# Design review: a minibinder against a bacterial STAS/SEC14 domain-containing protein

The target was a STAS/SEC14 domain-containing protein from Bacteria.

Target sequence: MSVIRVEAQLTPGQLLEAVAQLPRSELKRFAEKVLALVPRQDRGRLSRTESSLLKKINQGVPEDLQARFDALVAKRQIGDLAAAEHDELLSLTEQLEALDAKRVGYLAELARYRRTSLPDLMTELGIKQPPYA

Starting binder: MSEEEREKVAAGLERARELIKEIRERGILKSKLDDDTVAELIVKRIKDWMKKYGIDLDLSNPRIFDYAFSLLFDRFRVFLD

Predicted complex (target, then binder):
Amino acid sequence: MSVIRVEAQLTPGQLLEAVAQLPRSELKRFAEKVLALVPRQDRGRLSRTESSLLKKINQGVPEDLQARFDALVAKRQIGDLAAAEHDELLSLTEQLEALDAKRVGYLAELARYRRTSLPDLMTELGIKQPPYA
Amino acid sequence: MSEEEREKVAAGLERARELIKEIRERGILKSKLDDDTVAELIVKRIKDWMKKYGIDLDLSNPRIFDYAFSLLFDRFRVFLD
Repeated sequence: MSVIRVEAQLTPGQLLEAVAQLPRSELKRFAEKVLALVPRQDRGRLSRTESSLLKKINQGVPEDLQARFDALVAKRQIGDLAAAEHDELLSLTEQLEALDAKRVGYLAELARYRRTSLPDLMTELGIKQPPYA
Repeated sequence: MSEEEREKVAAGLERARELIKEIRERGILKSKLDDDTVAELIVKRIKDWMKKYGIDLDLSNPRIFDYAFSLLFDRFRVFLD
């Protein structure tokens, strides 16, 4: 992949939109590099508590868990779901709902720490609605 | 349940009806249950989820409601079909 140098005036929002197009692994690596550009004393303002919460918020659900859920949903839709697989689907549903609740809990905790509202925090972090289907 | 909580649930239920009407019009939801019944079921599931995990969300706030709805509808809709 070639890289060219350009000079442009970009808002932080435009830069974020461009960075958001990166694959997830590249995005994580880019975020680490950006943080390294912040002077050490400014990074000290972001407490270990905030950093831990941000990390947990950004992890999302485990990909293997979501993939297994999706696979069982597909089997159910074509009538190919065994009784044991139905029990597994119910268990996965509860597990995913528990993880969703943890993420909401971390968001609420961070909002309290920053003394902001949950909706404002969600906007600041770029939290979007999960897609339907 | 307090009067304030009742009002927040009522607002959430109205928003749920709007979302479910849209989702059914788009062909995503094919359940034979009517939209009011589906709305009551999903709002009940959101409330049960909040109680189970100790979450306190303002369901009258559209941003918060839509987020919670989208999370739980994705998990729950397969059991409605």

All structures and all effects of sequence changes were computed, not measured.

## The binder's second and third helices

The first mutant carried W49->R and I55->F, and compared with the starting design, the initial reference, it showed a large loss of predicted affinity. Binder W49 had lain against target E97, D100, A101 and V104 and hydrogen-bonded to the E97 backbone. Arginine traded this for salt bridges to target E94 and E97, while binder F55 extended its loop's contact from target A101 to V104 and G105. The new charge pairs may have been poor compensation for a broad aromatic surface, though neither edit was tested alone.

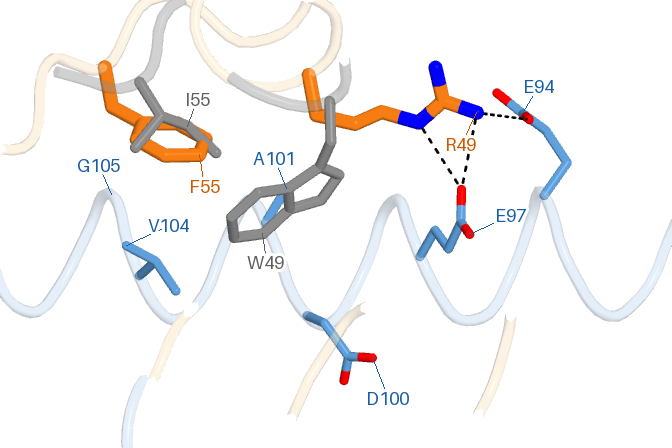
Binder edits W49->R and I55->F near target E94, E97, A101 and V104, with old side chains in gray, new ones in orange and target residues in blue. Only one of the repeated predictions is pictured each time, with dashes for its possible hydrogen bonds; some don't hold up in repeat predictions, and the text doesn't count them.

Swapping in R26->K, L72->F and R75->L left predicted binding much like that of the reference. Binder R75 had hydrogen-bonded to target Q66 and formed a salt bridge with D100; leucine gave up both and rested on target F69 and L96. Binder F72 stayed on target E97, and binder K26 gained a hydrogen bond to the target's Y132 backbone. The arginine's polar contacts were either dispensable or offset. The edits were dropped.

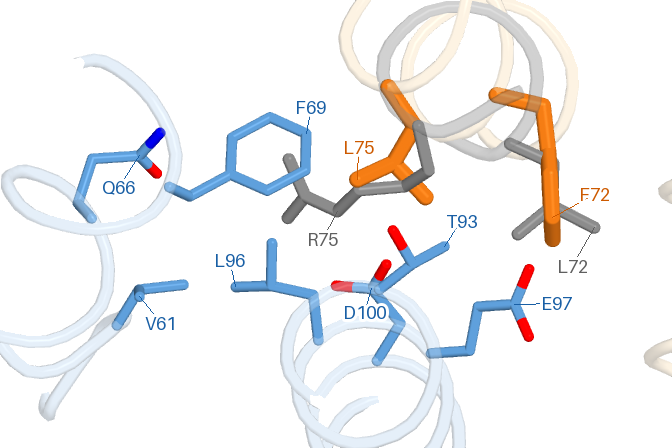
Binder edits R75->L and L72->F beside target Q66, F69, L96, E97 and D100.

With K52->R, D66->A and V78->A in place, the binder was expected to bind about as before, and the reference stood. Binder positions 52 and 66 were peripheral before and after. Binder A78 still touched target V73 and kept the backbone hydrogen bond to target R76, which needs no particular side chain.

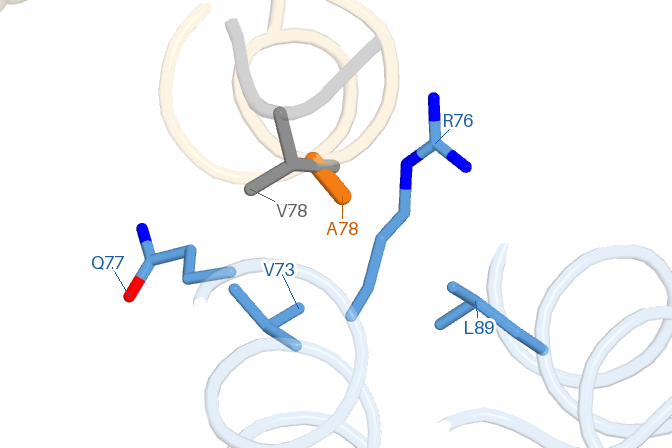
Binder edit V78->A near target V73, R76 and L89.

The pair Y53->W and L57->V looked neutral in the prediction and was set aside. Binder W53 covered target A98 and A101 just as tyrosine had, so its larger ring found no new partner. Shortening binder residue 57 moved its contact from target V104 to L118, one nonpolar neighbor for another.

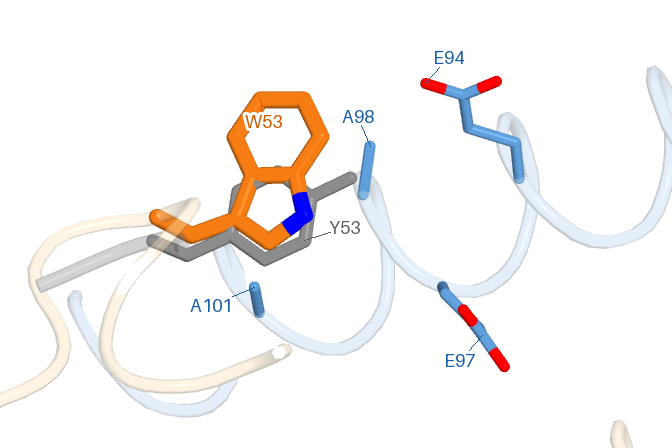
Binder edit Y53->W over target A98 and A101.

## The target's C-terminal loop and its surroundings

The mutant with L57->R, N61->T and S70->L was predicted to bind far less tightly than the reference and was discarded. Binder R57 left target V104 and sat near the like charge of target R112. In the binder's third helix, S70 had hydrogen-bonded to target Q129 and Y132; leucine lay against the same loop without those bonds. Binder T61 made no lasting contact. Charge repulsion and bulk against the loop were both plausible causes.

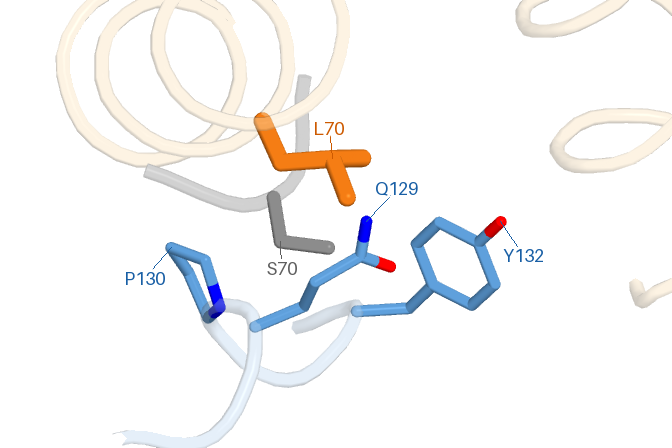
Binder edit S70->L against target Q129, P130 and Y132.

The I23->L, D74->E and D81->E mutant showed improved predicted binding and became the reference. Binder L23, in the first helix, met target Y132 as isoleucine had. Binder E74 only grazed target F69, P130 and P131, and binder E81 only grazed target R76 and Q77. Elsewhere, binder V78 settled against target R76, while binder S70 lost its hydrogen bond to target Q129. These small shifts did not clearly explain the gain.

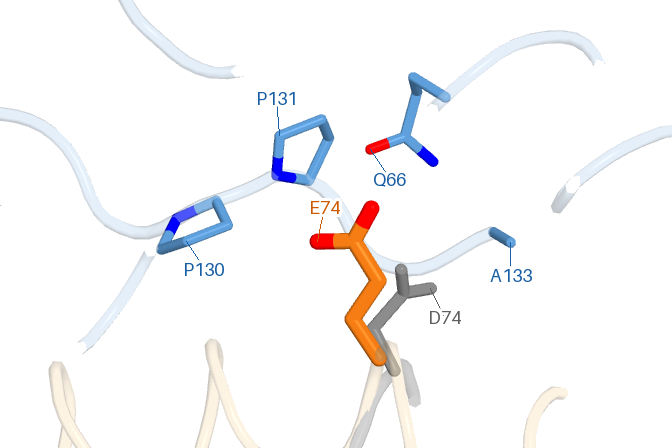
Binder edit D74->E near target P130 and P131.

Relative to this new reference, R63->E, R77->G and E81->N brought no real change in computed affinity and were not kept. Binder E63 retained target P119 but lost the arginine's contact with M122 and its hydrogen bond to the I127 backbone. Binder G77 gave up a hydrogen bond to the target's A133 backbone, and binder N81 stayed marginal. Neither arginine appeared essential.

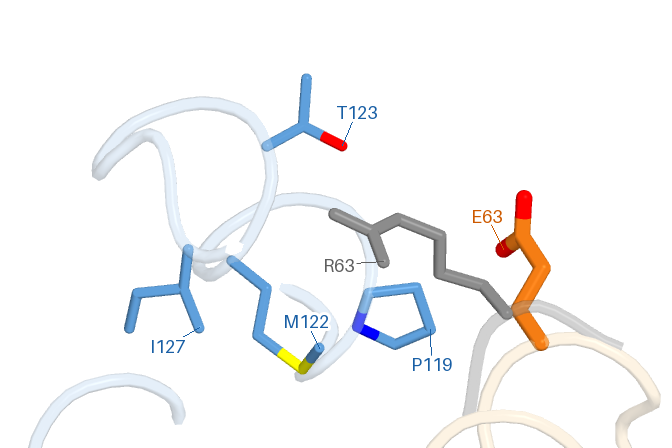
Binder edit R63->E near target P119, M122 and I127.

Introducing S70->A and E74->R produced a stronger binder in the prediction, and both edits were carried forward. Binder A70 lost serine's hydrogen bond to target Y132 but nestled against Q129, P130 and Y132. Binder R74, where glutamate had hardly engaged, formed a salt bridge with target D100 and lay along P130 and Y132. A small side chain may have let the loop sit close while the long cation reached the target's acidic helix, but their shares could not be separated.

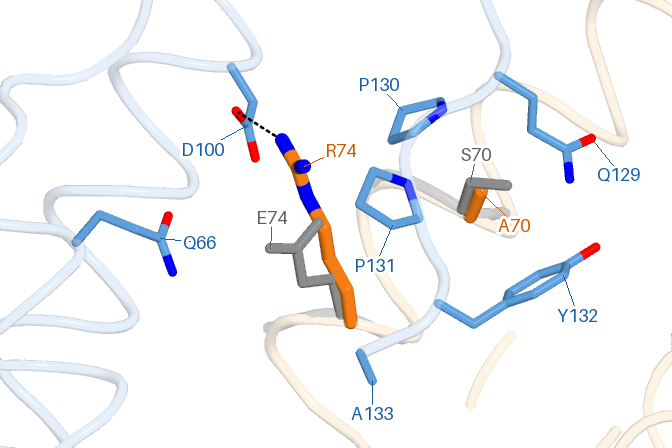
Binder edits S70->A and E74->R with target D100, Q129, P130 and Y132.

Once D66->N, A70->E and F79->L were made, the binder was modelled as binding much more loosely, so the reference was retained. Binder E70 kept alanine's partners and even added a hydrogen bond to target Y132, while binder N66 remained peripheral. Binder F79 had covered target L89, L90 and T93, whereas leucine reached only L90. Reduced hydrophobic cover, a carboxylate pressed against the loop, or both could have been responsible.

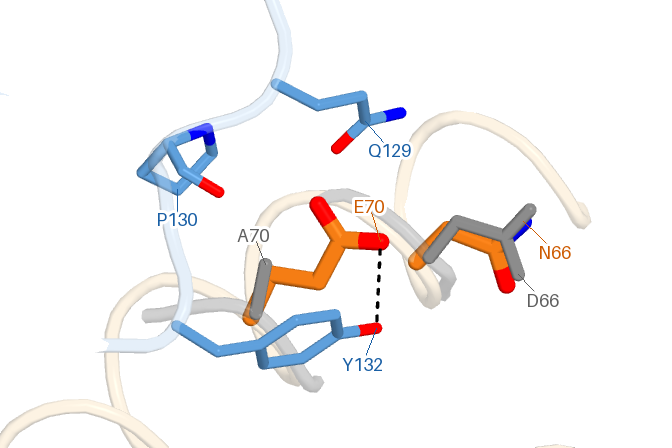
Binder edits A70->E and D66->N near target Q129, P130 and Y132.

The edits R77->V and E81->Q seemed to leave predicted binding unchanged and were dropped. Binder R77 had only brushed the target and valine made no stable contact; binder Q81 stayed at the fringe near target R76 and Q77. Binder R74 also lost its salt bridge to target D100, which cautioned against crediting that bridge alone for the earlier gain.

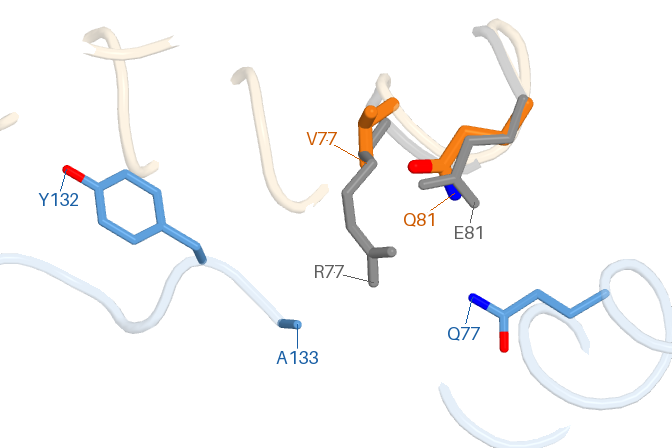
Binder edits E81->Q and R77->V near target Q77, Y132 and A133.

The mutant combining R63->Q, A70->K and V78->L was expected to bind less tightly than the reference and was not adopted. Binder K70 touched the same loop residues as alanine, but nearby binder R74 lost target D100 and P130. Binder Q63 kept only target P119, losing M122, T123 and I127. Binder L78 and its neighbor F79 both lost target L89. Crowding at position 70 was one possible cause among these scattered losses.

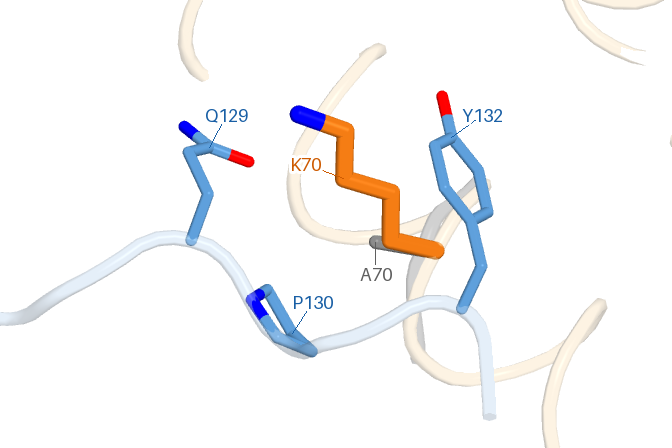
Binder edit A70->K against target Q129, P130 and Y132.

## The hydrophobic patch around target L89 and the loop at Y132

The I28->F, F73->Y and V78->W mutant showed essentially unchanged predicted binding, and the reference stayed. Binder W78 spread onto target F69, H86 and L90 and hydrogen-bonded to T93, but binder F79 lost target L89 and T93. The tryptophan may simply have taken over surface its neighbor already covered. Binder Y73 stayed on target Y132, and binder F28 made no consistent contact.

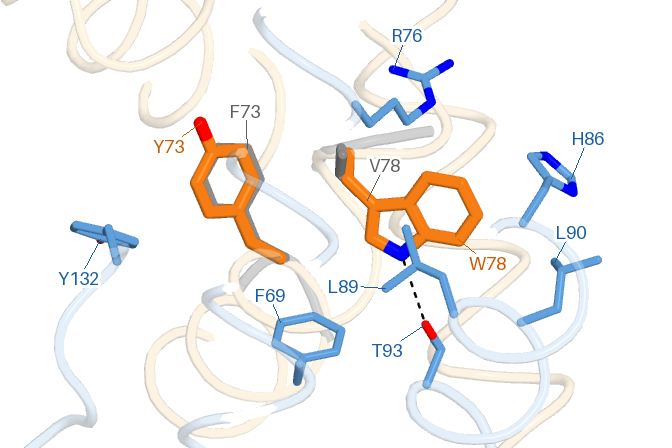
Binder edits V78->W and F73->Y with target F69, H86, L89, L90, T93 and Y132.

Against the reference, L23->I, A70->S and R74->D lowered predicted affinity and were rejected. All three restored starting residues. Binder I23 still met target Y132, but binder S70 touched only target P130, and binder D74 lost the arginine's salt bridge to target D100 and most of its hold on the loop. This supported the value of A70 and R74 as a pair without isolating either.

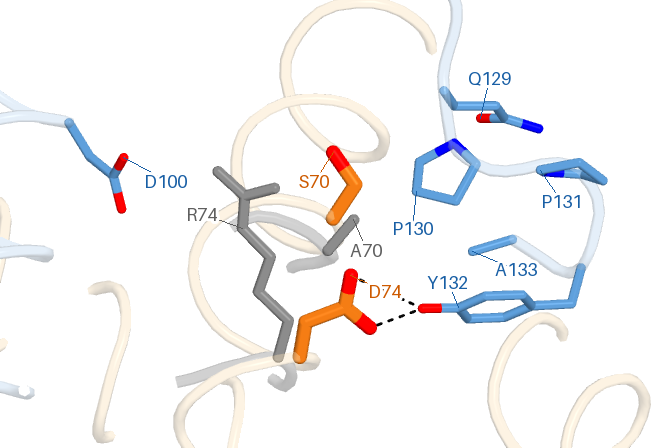
Binder edits A70->S and R74->D near target D100, P130 and Y132.

Swapping in R45->Y, A70->F and R77->K gave a weaker predicted binder, leaving the reference in place. Binder Y45 replaced a salt bridge to target E97 with a hydrogen bond and packing, and binder K77 made no lasting contact. Binder F70 met the same loop residues as alanine, yet binder F69 and F73 both lost target Y132. The added ring may have pushed the loop away from them.

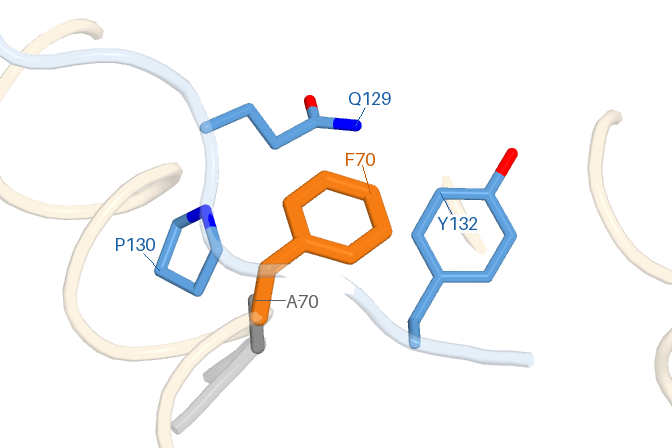
Binder edit A70->F against target Q129, P130 and Y132.

## The target's surface from L96 to I127

With N61->I, R63->Y and R75->H, the binder was computed to bind much as before, and the edits were not retained. Binder I61 gained target P119, while binder Y63 lay on P119 and M122 and preserved the hydrogen bond to the target's I127 backbone. Binder H75, like leucine earlier, rested on target F69 and L96 without the polar links to Q66 and D100. Position 75 again appeared tolerant.

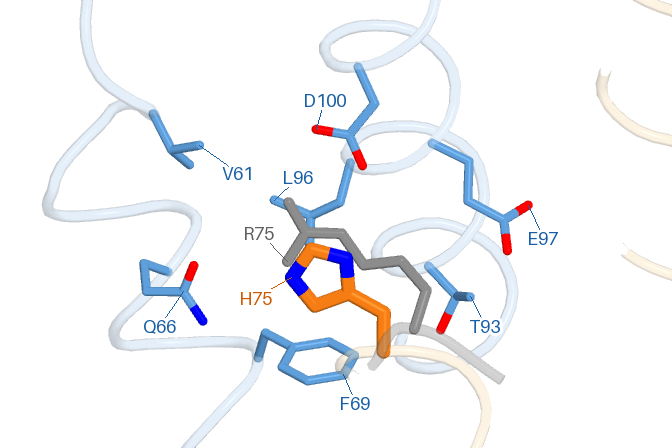
Binder edit R75->H beside target Q66, F69, L96 and D100.

The set R45->K, I55->L and Y67->R appeared neutral for predicted binding and was also left out. Binder K45 preserved the salt bridge to target E97, and binder L55 added target V104 to its contact with A101. Binder Y67 had hydrogen-bonded to target R103; arginine put a like charge there instead, but kept M122 and P130 and bonded to the target's K128 backbone. Gains and losses may have cancelled.

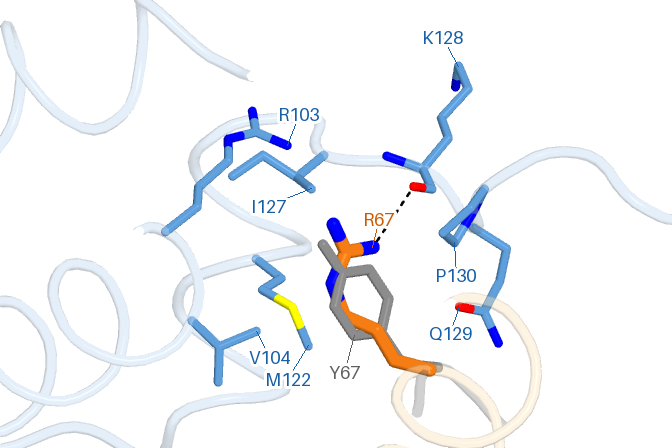
Binder edit Y67->R near target R103, M122, K128 and P130.

The mutant with I55->L, N61->D and F73->W was predicted to bind more tightly than the reference and replaced it. Binder L55 again reached target V104. Binder W73 stayed on target Y132 and added a hydrogen bond to its backbone, which a phenylalanine side chain cannot donate. Binder D61 only grazed target P119, while binder R63 exchanged hydrogen bonds to target T123 and I127 for a salt bridge with D120. Since I55->L had also appeared in a neutral mutant, W73 was an attractive explanation, though an unproven one.

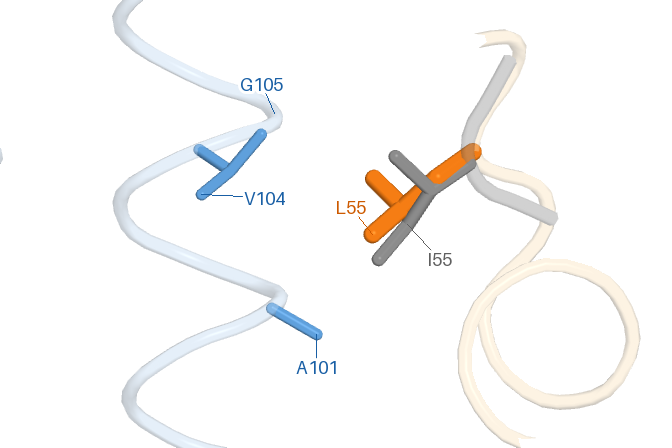
Binder edit I55->L near target A101, V104 and G105.

## The whole interface

That mutant was the best design overall, with a confidently modelled interface and far better predicted binding than the start. It differed from the starting binder by I23->L, I55->L, N61->D, S70->A, F73->W, D74->R and D81->E.

Final binder: MSEEEREKVAAGLERARELIKELRERGILKSKLDDDTVAELIVKRIKDWMKKYGLDLDLSDPRIFDYAFALLWRRFRVFLE

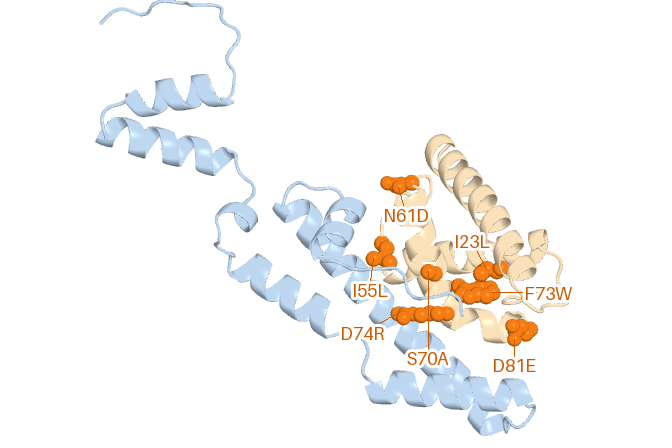
The final complex, with the target in pale blue, the binder in pale orange and side chains that differ from the start as orange spheres.

Although edits always came in groups, the predictions favored covering three parts of the target. Along its E97 to V104 helix, they favored aromatics at binder 49 and 53, nonpolar residues at 55 and 57, and a cation at 45 facing target E97. At the target's Q129 to Y132 loop, they favored alanine at binder 70, arginine at 74 within reach of target D100, and an aromatic at 73, with tryptophan in the best design. On target L89, L90 and T93, they favored keeping binder F79.

Binder positions 63, 75, 77, 78 and 81 accepted varied side chains in mutants with unchanged predicted binding, and extra bulk at 53 or 78 brought no evident benefit. The clearest thing to avoid was enlarging binder residue 70: every mutant that put leucine, glutamate, lysine or phenylalanine there, or restored serine, was predicted to bind worse. Arginine at binder 49 or 57 and leucine at 79 each appeared only in a mutant with a large predicted loss, so the predictions also argued, less firmly, against those choices.